The target was translation initiation factor 1A, a small protein that helps the ribosome begin protein synthesis. Its site lay across β-strands bearing leucines among charged and polar side chains, and extended into the neighboring loops. The binder was an antibody Fv.

Target sequence: MAEGDENITNASGEEQQGMRKVKLPKKEQNEMFAVVSKLLGANKILAICQDSKERNCRIPGRMKKRIWLREGDLIIIKIWDFQPTKADVVWRYSNTQKHYLANRGYLKGLPI

Starting design: VH: EVQLQESGPSLVKPSQTLSLTCSVTGDSVTSGAWSWIRKFPGNKLEYMGYIDAKGKTYYHPSLKSRISITRDTSKNQYYLQLNSVTTEDTATYYCASGNLSVWGAGTTVTVSS VL: DIVLTQSPATLSVTPGDSVSLSCRASQSVDVDLHWYQQKSHESPRLLIKYIKILMSGIPSRFSGSGSGTDFTLSINSVETEDFGMYFCQQDEELPYTFGGGTKLEIK

The two are predicted to dock like this:
């Protein structure tokens, strides 16, 4: 069994135990890291994703009252099944979490 | 930088299959979605469909019974097949990136007996 | 299918004139409205994405505006290289659709 979620320090032997510190993208659900590049209005943003593709990303209604996205924010996106140039925003990181992930090498390929 | 180039016959007879190749350089055909678009005489543009990074396809409903988009990852190419063509399929055919930001030069295909 | 209606069909101008090209959608396309230029014997070139974001290398005399269903491409002081066809395109929903085009030509 592969560890799907782990402590950011890569502690082994504990499935799901470290995940409460920092959420990671679930590759099996077509998720990846991205950086907000432009606010488009209409609950949409452009993001530069970890695969180097720019995507139009929708902010789901459940999130738009809880978070405010800004250019440079680190997020998780989920790519749409149809129209793979589009995605949904799944998660937003704090600046502290962004720096932690960058220092651990999780954010290679992103413009940070 | 990403570049796309169409190739294939310029003349196809009615009832035959139109087959075109798009050669992709500067990116992998498996790294994103890739599209086919055509422009009819009279300047009407029609989005035909795409193949995505996983090989999944979308086809315009009016073409669904006749169209096939495939790829060859070893050649870094993707293909258009349009079966049972008529003179109404005469058009300039373009390949393009999935977000339509980069286009090939286009290839004009005439369907005539 | 979302129908994009461009007007006028042809716009005849003298270099130096400022012009506006209209694109109207049969239903809202949100911000998913883009503009292309196509000159004779060339492929379409993306000028403006998402209503108003100018693509790299496109002169600042081009601008876009609008929202929802009513969109405008503006060219401030037309230059001779600007003559050609202009298309709007939506990717809010499949099938993606294009407008019928506006031909910008020399008077």
């Amino acid at each position: 069994m592969a560890e799907g979620d782990e402590n950011i320090t890569n502690a082994s032997g504990e499935e799901q135990q470290g995940m409460r510190k920092v959420k990671l993208p679930k590759k099996e659900q077509n998720e990846m890291f991205a950086v907000v590049s432009k606010l488009l209005g209409a609950n949409k943003i452009l993001a530069i994703c970890q695969d180097s593709k720019e995507r139009n990303c929708r902010i789901p209604g459940r999130m738009k009252k809880r978070i405010w996205l800004r250019e440079g924010d680190l997020i998780i996106i989920k790519i749409w099944d149809f129209q793979p140039t589009k995605a949904d925003v799944v998660w937003r990181y704090s600046n502290t979490q962004k720096h932690y992930l960058a220092n651990r090498g999780y954010l290679k390929g992103l413009p940070i | 930088e990403v570049q796309l180039q169409e190739s294939g016959p310029s003349l196809v007879k009615p009832s035959q299959t139109l087959s075109l190749t798009c050669s992709v350089t500067g990116d992998s055909v498996t790294s994103g979605a890739w599209s086919w678009i055509r422009k009819f005489p009279g300047n009407k543009l029609e989005y035909m469909g795409y193949i995505d990074a996983k090989g999944k396809t979308y086809y315009h409903p009016s073409l669904k019974s006749r169209i096939s988009i495939t790829r060859d990852t070893s050649k870094n190419q993707y293909y258009l097949q349009l079966n049972s063509v008529t003179t109404e399929d005469t058009a300039t055919y373009y390949c393009a990136s999935g977000n339509l930001s980069v286009w090939g030069a286009g290839t004009t295909v005439t369907v005539s007996s | 299918d979302i129908v994009l209606t461009q007007s006028p069909a042809t716009l005849s101008v003298t270099p130096g004139d400022s012009v506006s090209l209209s694109c109207r959608a049969s239903q809202s396309v949100d911000v998913d409205l883009h503009w292309y230029q196509q000159k004779s014997h060339e492929s379409p070139r993306l000028l403006i994405k998402y209503i108003k974001i100018l693509m790299s290398g496109i002169p600042s005399r081009f601008s876009g505006s609008g929202s929802g269903t009513d969109f405008t491409l503006s060219i401030n002081s037309v230059e001779t290289e600007d003559f050609g066809m202009y298309f709007c395109q939506q990717d809010e929903e499949l099938p993606y659709t294009f407008g019928g085009g506006t031909k910008l030509e020399i008077k």

Nothing was assayed, and all structures and effects on binding were computed predictions. Numbering is sequential along each chain. Binder residues are marked heavy or light, and residues with no chain label belong to the target.

The first variant carried light D32F in CDR-L1, where the aspartate had formed salt bridges with target Lys44 and Lys86 and a hydrogen bond with Asn56. With this change in place, the binder was predicted to outperform the starting design, and it became the best design so far. The phenylalanine rested against those same residues, although light Val31 lost contact with Leu40 and light Glu92 lost its salt bridge to Lys44. Lysines have long hydrocarbon stems, and covering them with a ring probably repaid the loss of the charge pairs.

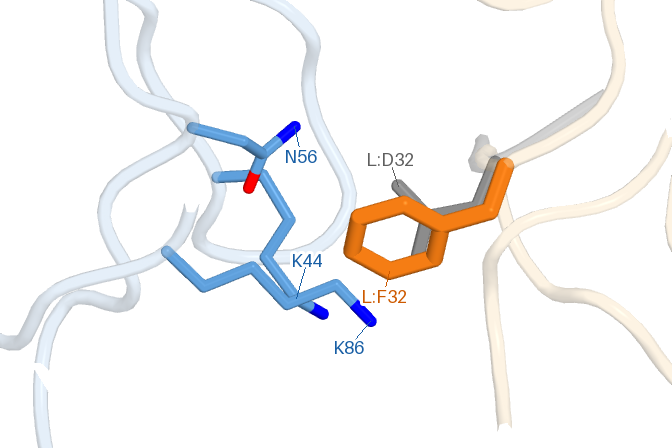
Light D32F is shown beside target Lys44, Asn56 and Lys86, with the old side chain gray, the new one orange and the target residues blue. Only one of the repeated predictions is pictured each time, with dashes for its possible hydrogen bonds; the text follows the consensus of the predictions, so the two can differ.

Heavy K56H/light V31Q/light F32T replaced a lysine that touched Phe82 and bonded to the Asp81 backbone, a valine now lying against Lys44, and the new phenylalanine. Modelled binding dropped sharply. Heavy His56 found no lasting partner, light Gln31 and light Thr32 only grazed the target, and light Ile53 left Lys38. Lost nonpolar packing in CDR-L1 was a plausible cause, though the heavy change could have contributed.

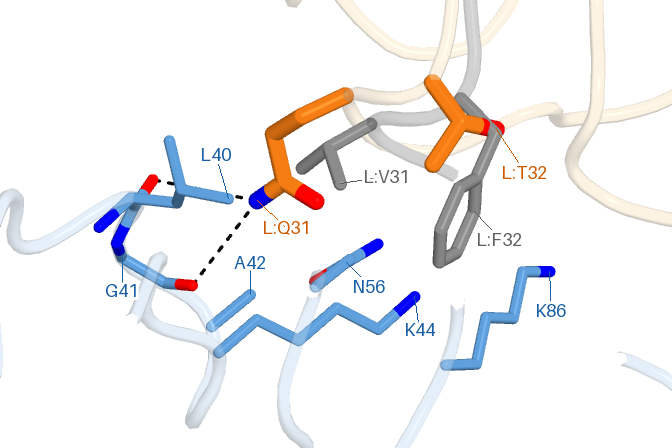
Light V31Q/F32T is shown with target Leu40, Gly41, Ala42, Lys44, Asn56 and Lys86.

Heavy G98T/light Y50H/light Y96A altered a glycine close to Thr85 and two tyrosines. Light Tyr50 had covered Leu40, Leu46 and Asn56, while light Tyr96 had lain against Gln83 and hydrogen-bonded to it. So changed, the binder was expected to bind far less readily than the best design so far. It could not be placed reliably on the target, perhaps because two large rings had left the interface at once.

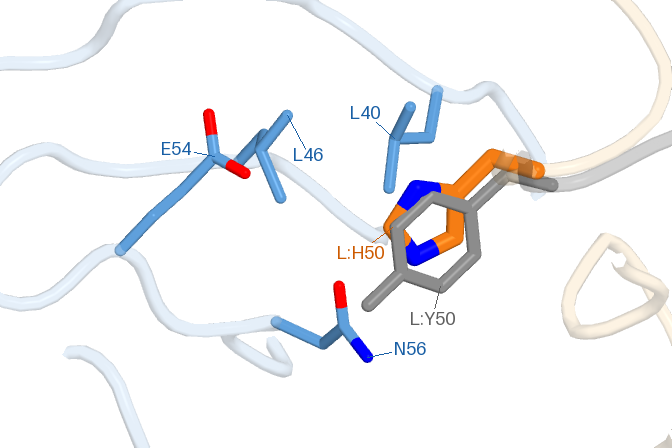
Light Y50H is shown with target Leu40, Leu46, Glu54 and Asn56.

In heavy S31Q/heavy Y50M/light D30F, the old serine had brushed Asp51 and Lys53, the tyrosine had met Pro84 and bonded to the Gln83 backbone, and the aspartate had paired with Lys44. This variant was predicted to engage the target much less strongly than the best design so far, and its bound position was uncertain. The replacements could supply neither that hydrogen bond nor that salt bridge, and either loss may have mattered.

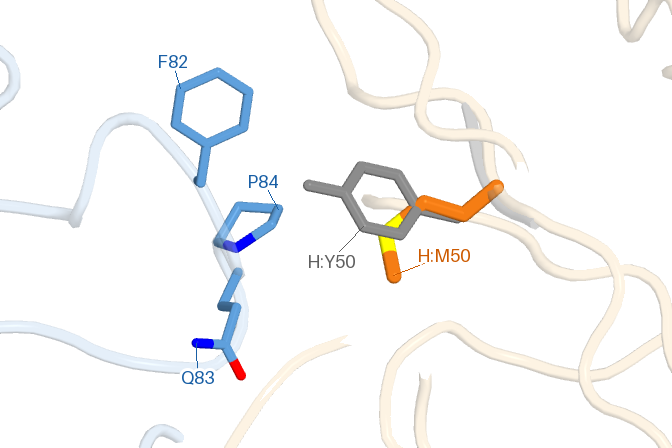
Heavy Y50M is overlaid on the earlier design's pose beside target Phe82, Gln83 and Pro84.

Light V31W alone enlarged the valine that rested on Lys44. With it, computed affinity fell steeply, and no dependable complex emerged. The indole was probably too bulky for the space between CDR-L1 and the target.

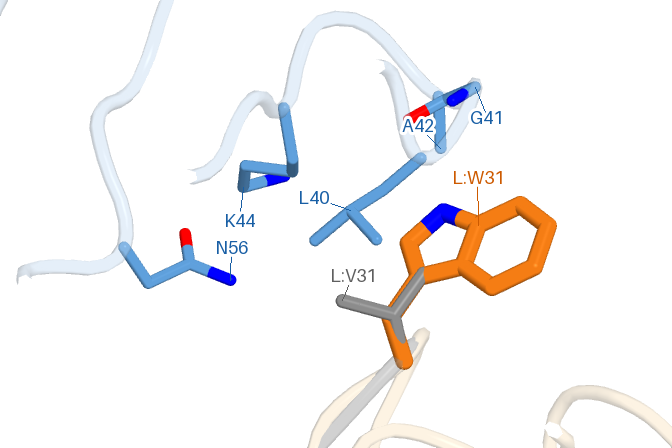
Light V31W is overlaid on the earlier pose near target Leu40, Gly41, Ala42, Lys44 and Asn56.

Heavy Y50V/light I53L/light Y96F changed the tyrosine on Pro84, the isoleucine on Lys38 and the tyrosine on Gln83. Built into the best design so far, these changes greatly loosened predicted binding and left the new contacts unresolved. Both tyrosines had hydrogen-bonded to Gln83, so losing their hydroxyls was a reasonable suspect, though neither was tested alone.

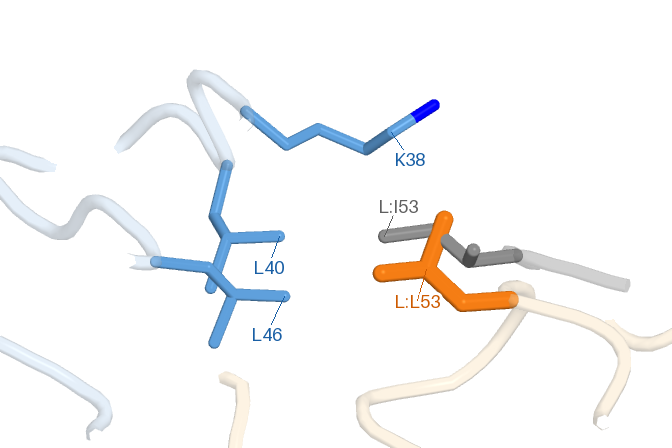
Light I53L is shown with target Lys38, Leu40 and Leu46.

Heavy N99D/light Y50R/light L94G replaced an asparagine at the edge of Thr85, the tyrosine over the target's leucines, and a leucine against Gln83. With these in place, the binder was predicted to underperform the best design so far by a wide margin, with no clear binding geometry. Arginine may have suited the leucine patch poorly, and glycine left no side chain to meet Gln83.

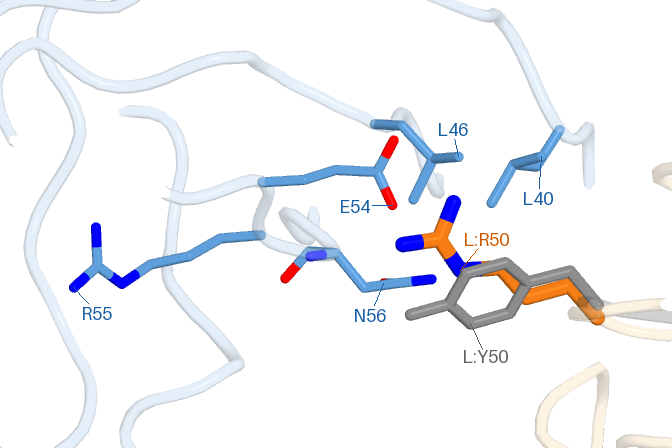
Light Y50R is overlaid on the earlier pose with target Leu40, Leu46, Glu54, Arg55 and Asn56.

Light Y50F removed only the hydroxyl from the ring lying on Leu40, Leu46 and Asn56. Given this change, modelled binding dropped heavily, and the complex could not be predicted with confidence. The position appeared to need tyrosine specifically. Its contacts did not explain why, since they had included no hydrogen bond.

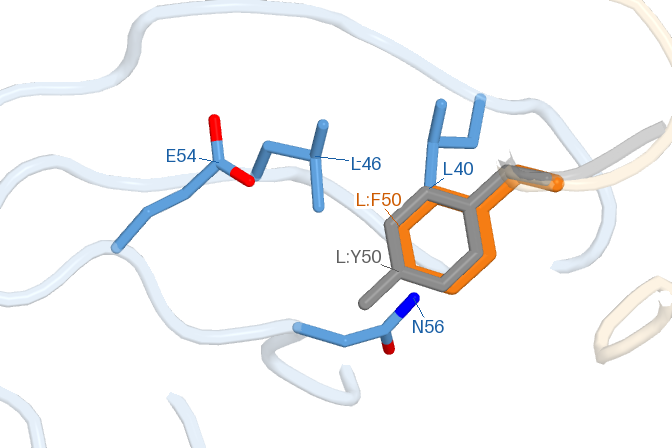
Light Y50F is overlaid on the earlier pose with target Leu40, Leu46, Glu54 and Asn56.

Heavy D27L/heavy G98L/light F32M exchanged the aspartate paired with Lys53, the glycine by Thr85, and the ring against Lys44, Asn56 and Lys86. The resulting binder was expected to bind much less readily, and its placement was unreliable. A lost salt bridge, crowding in CDR-H3 and a flexible chain in place of a flat ring were all possible causes.

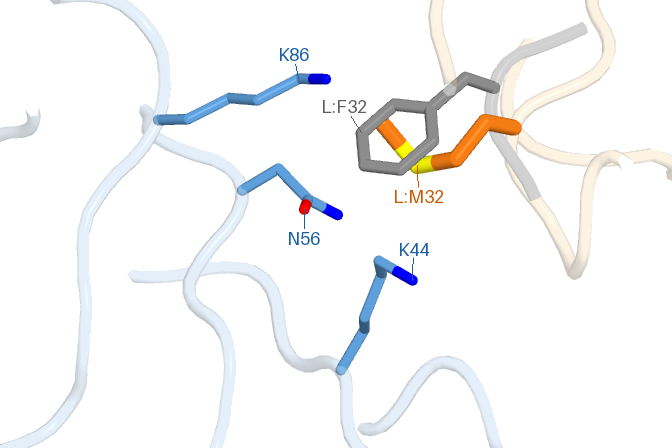
Light F32M is shown with target Lys44, Asn56 and Lys86.

Light E92N changed a CDR-L3 glutamate that hydrogen-bonded to Lys86 through its own backbone. In the predictions, this variant engaged the target about as strongly as the best design so far, and it was not kept. Asparagine made the same bond, which suggested that the main chain did the work here and the charge was dispensable.

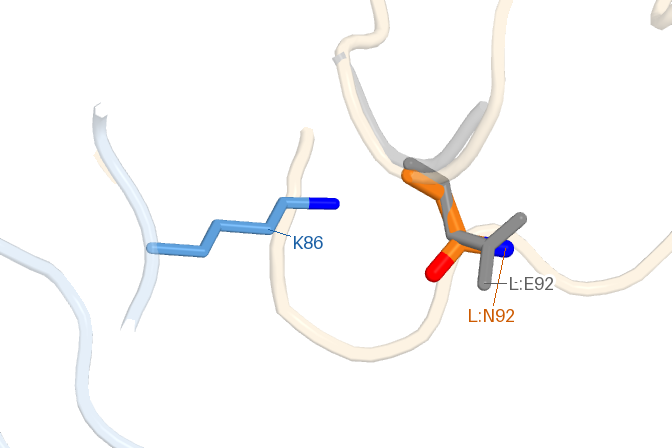
Light E92N is shown with target Lys86.

Heavy D52N/light V31I/light E93T replaced an aspartate that skimmed Asp81 and Pro84, the valine on Lys44, and a glutamate that scarcely reached Gln83. With these changes, predicted affinity rose, and all three were carried forward alongside light D32F. Heavy Asn52 settled against Pro84, light Ile31 reached Leu40 as well as Lys44, and light Thr93 stayed peripheral. Heavy Ser31 gained hydrogen bonds to Asp51 and Lys53, heavy Tyr50 moved its bond from the backbone of Gln83 to that of Phe82, and heavy Lys56 lost its contacts. A slightly larger aliphatic group by Leu40 and less negative charge near Asp81 could both have helped, but no change could be credited separately.

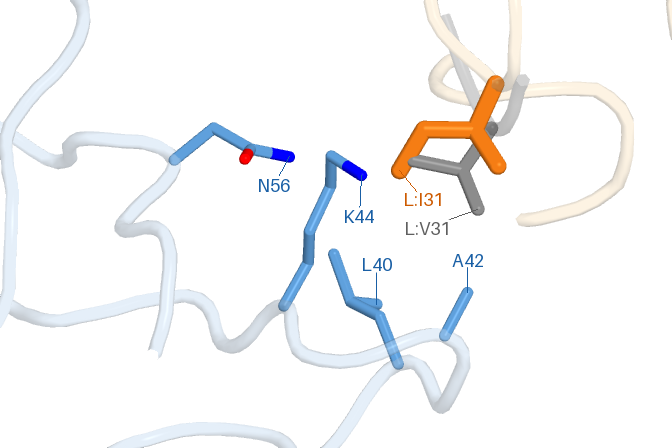
Light V31I is shown with target Leu40, Ala42, Lys44 and Asn56.

Light M55E put a charge on a CDR-L2 position that had no persistent contact with the target. Introduced into the new best design so far, it roughly preserved modelled binding and was not adopted. Although light Ile53 picked up a contact with Leu40, the glutamate found no partner, probably because it lay outside the interface.

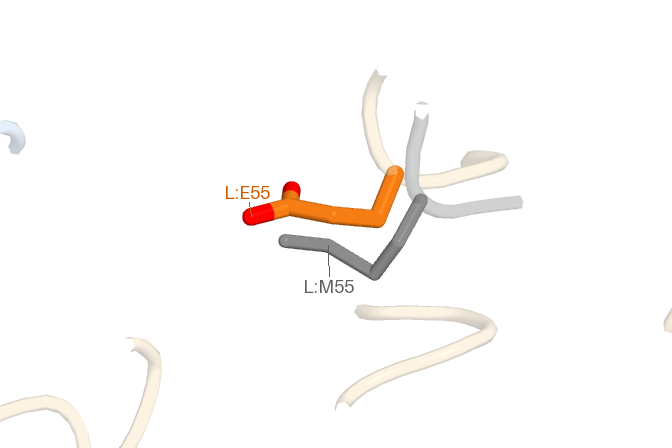
Light M55E is shown with no target residue near enough to draw.

Light Y50D replaced the tyrosine that now rested on Leu46 and Asn56. With aspartate there, the binder was predicted to fall far short of the best design so far, and no trustworthy pose was found. A short, charged side chain presumably could not cover the leucine as tyrosine had.

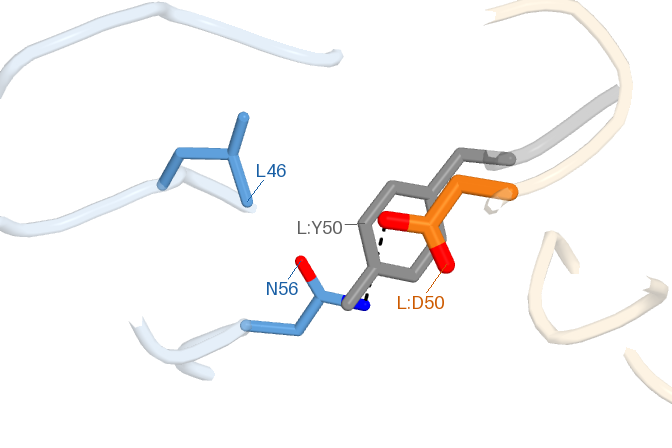
Light Y50D is shown with target Leu46 and Asn56.

Heavy D27N/heavy G98S/light Y96L altered the salt-bridge partner of Lys53, the glycine near Thr85, and the tyrosine holding Gln83. Computed binding dropped markedly, and the new contacts could not be established. Losing the charge pair or the hold on Gln83 might have accounted for it, as might adding a side chain where glycine had been.

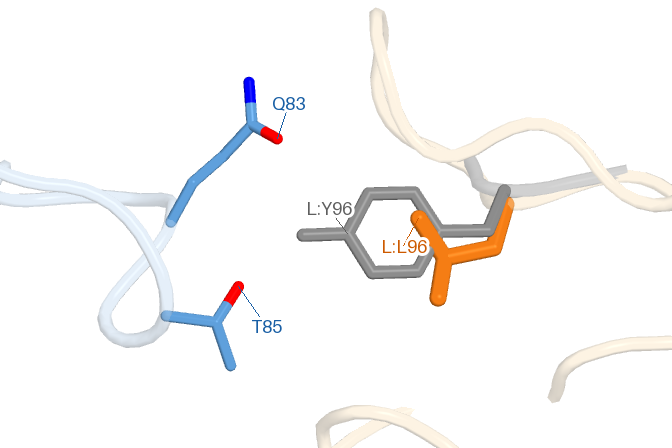
Light Y96L is overlaid on the earlier pose with target Gln83 and Thr85.

Light D91I changed an aspartate whose backbone hydrogen-bonded to Lys86. Carrying isoleucine, the binder was expected to bind far less readily, and its position on the target was undefined. A main-chain contact alone did not explain this. The branched, nonpolar side chain may have disturbed the shape of CDR-L3.

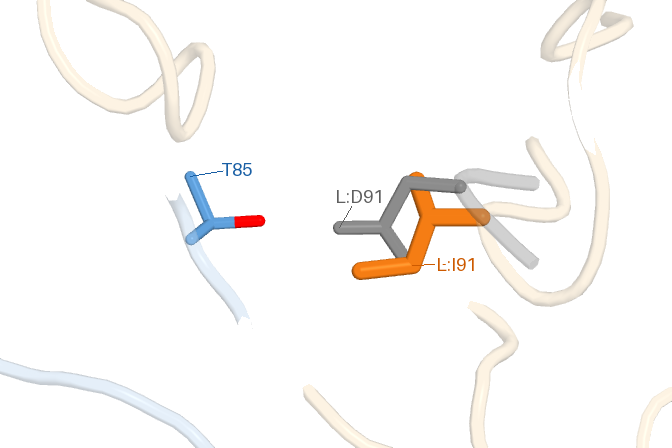
Light D91I is shown with target Thr85.

Heavy S31A/heavy A33P/light Y50N replaced the serine bonded to Asp51 and Lys53, an alanine against Pro84, and the tyrosine on Leu46 and Asn56. This variant was modelled as engaging the target much less strongly than the best design so far. Heavy Pro33 still met Pro84, but heavy Asn52 no longer did, and heavy Ala31 and light Asn50 made only glancing contacts. The missing ring and hydrogen bonds were the likeliest reasons.

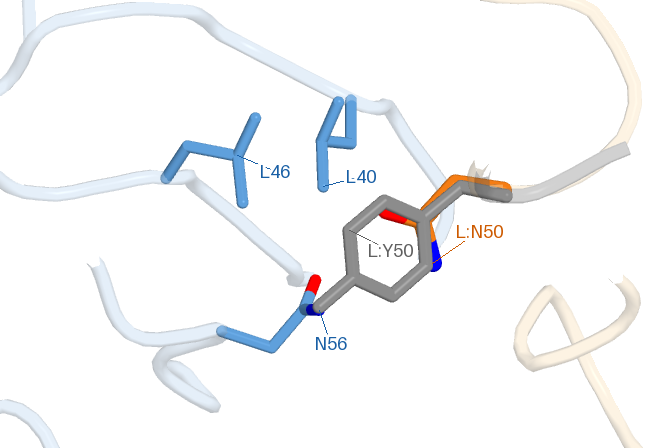
Light Y50N is shown with target Leu40, Leu46 and Asn56.

The best design overall carried heavy D52N/light V31I/light D32F/light E93T. It was predicted to bind far better than the starting design, through a confidently modelled interface.

Final design: VH: EVQLQESGPSLVKPSQTLSLTCSVTGDSVTSGAWSWIRKFPGNKLEYMGYINAKGKTYYHPSLKSRISITRDTSKNQYYLQLNSVTTEDTATYYCASGNLSVWGAGTTVTVSS VL: DIVLTQSPATLSVTPGDSVSLSCRASQSVDIFLHWYQQKSHESPRLLIKYIKILMSGIPSRFSGSGSGTDFTLSINSVETEDFGMYFCQQDETLPYTFGGGTKLEIK

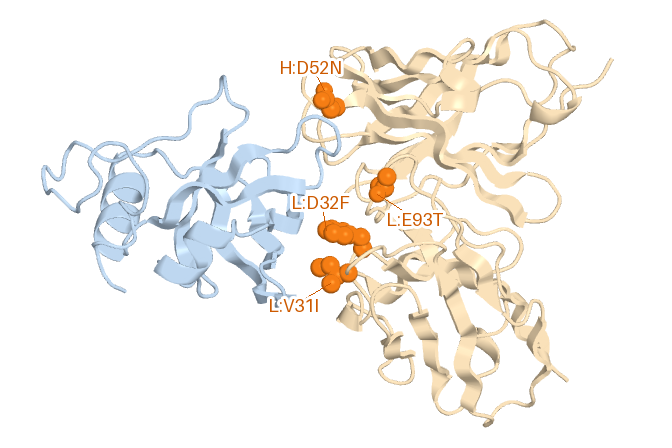
The final complex is shown with the target pale blue, the binder pale orange and the side chains that differ from the start as orange spheres.

Over the target's strands, the predictions favored close-fitting aromatic and aliphatic side chains: light Phe32 against Lys44, Asn56 and Lys86, a medium-sized residue such as light Ile31 by Leu40, and light Tyr50 on Leu46 and Asn56. Along the loop from Phe82 to Pro84, they favored designs that kept heavy Tyr50 and light Tyr96, which both packed and hydrogen-bonded, supported by light Leu94, heavy Ala33 and heavy Asn52. Those designs also kept heavy Ser31 as a hydrogen-bonding partner, and the acids heavy Asp27 and light Asp30 opposite Lys53 and Lys44. These loop and polar contacts were changed only in combination, so their individual worth remained uncertain.

Single changes gave the clearest evidence on what to avoid. Predicted binding suffered badly with tryptophan at light 31, isoleucine in place of light Asp91, and aspartate or even phenylalanine in place of light Tyr50. The predictions left more freedom at light 92, which bonded through its backbone, and at light 55, which stood clear of the target.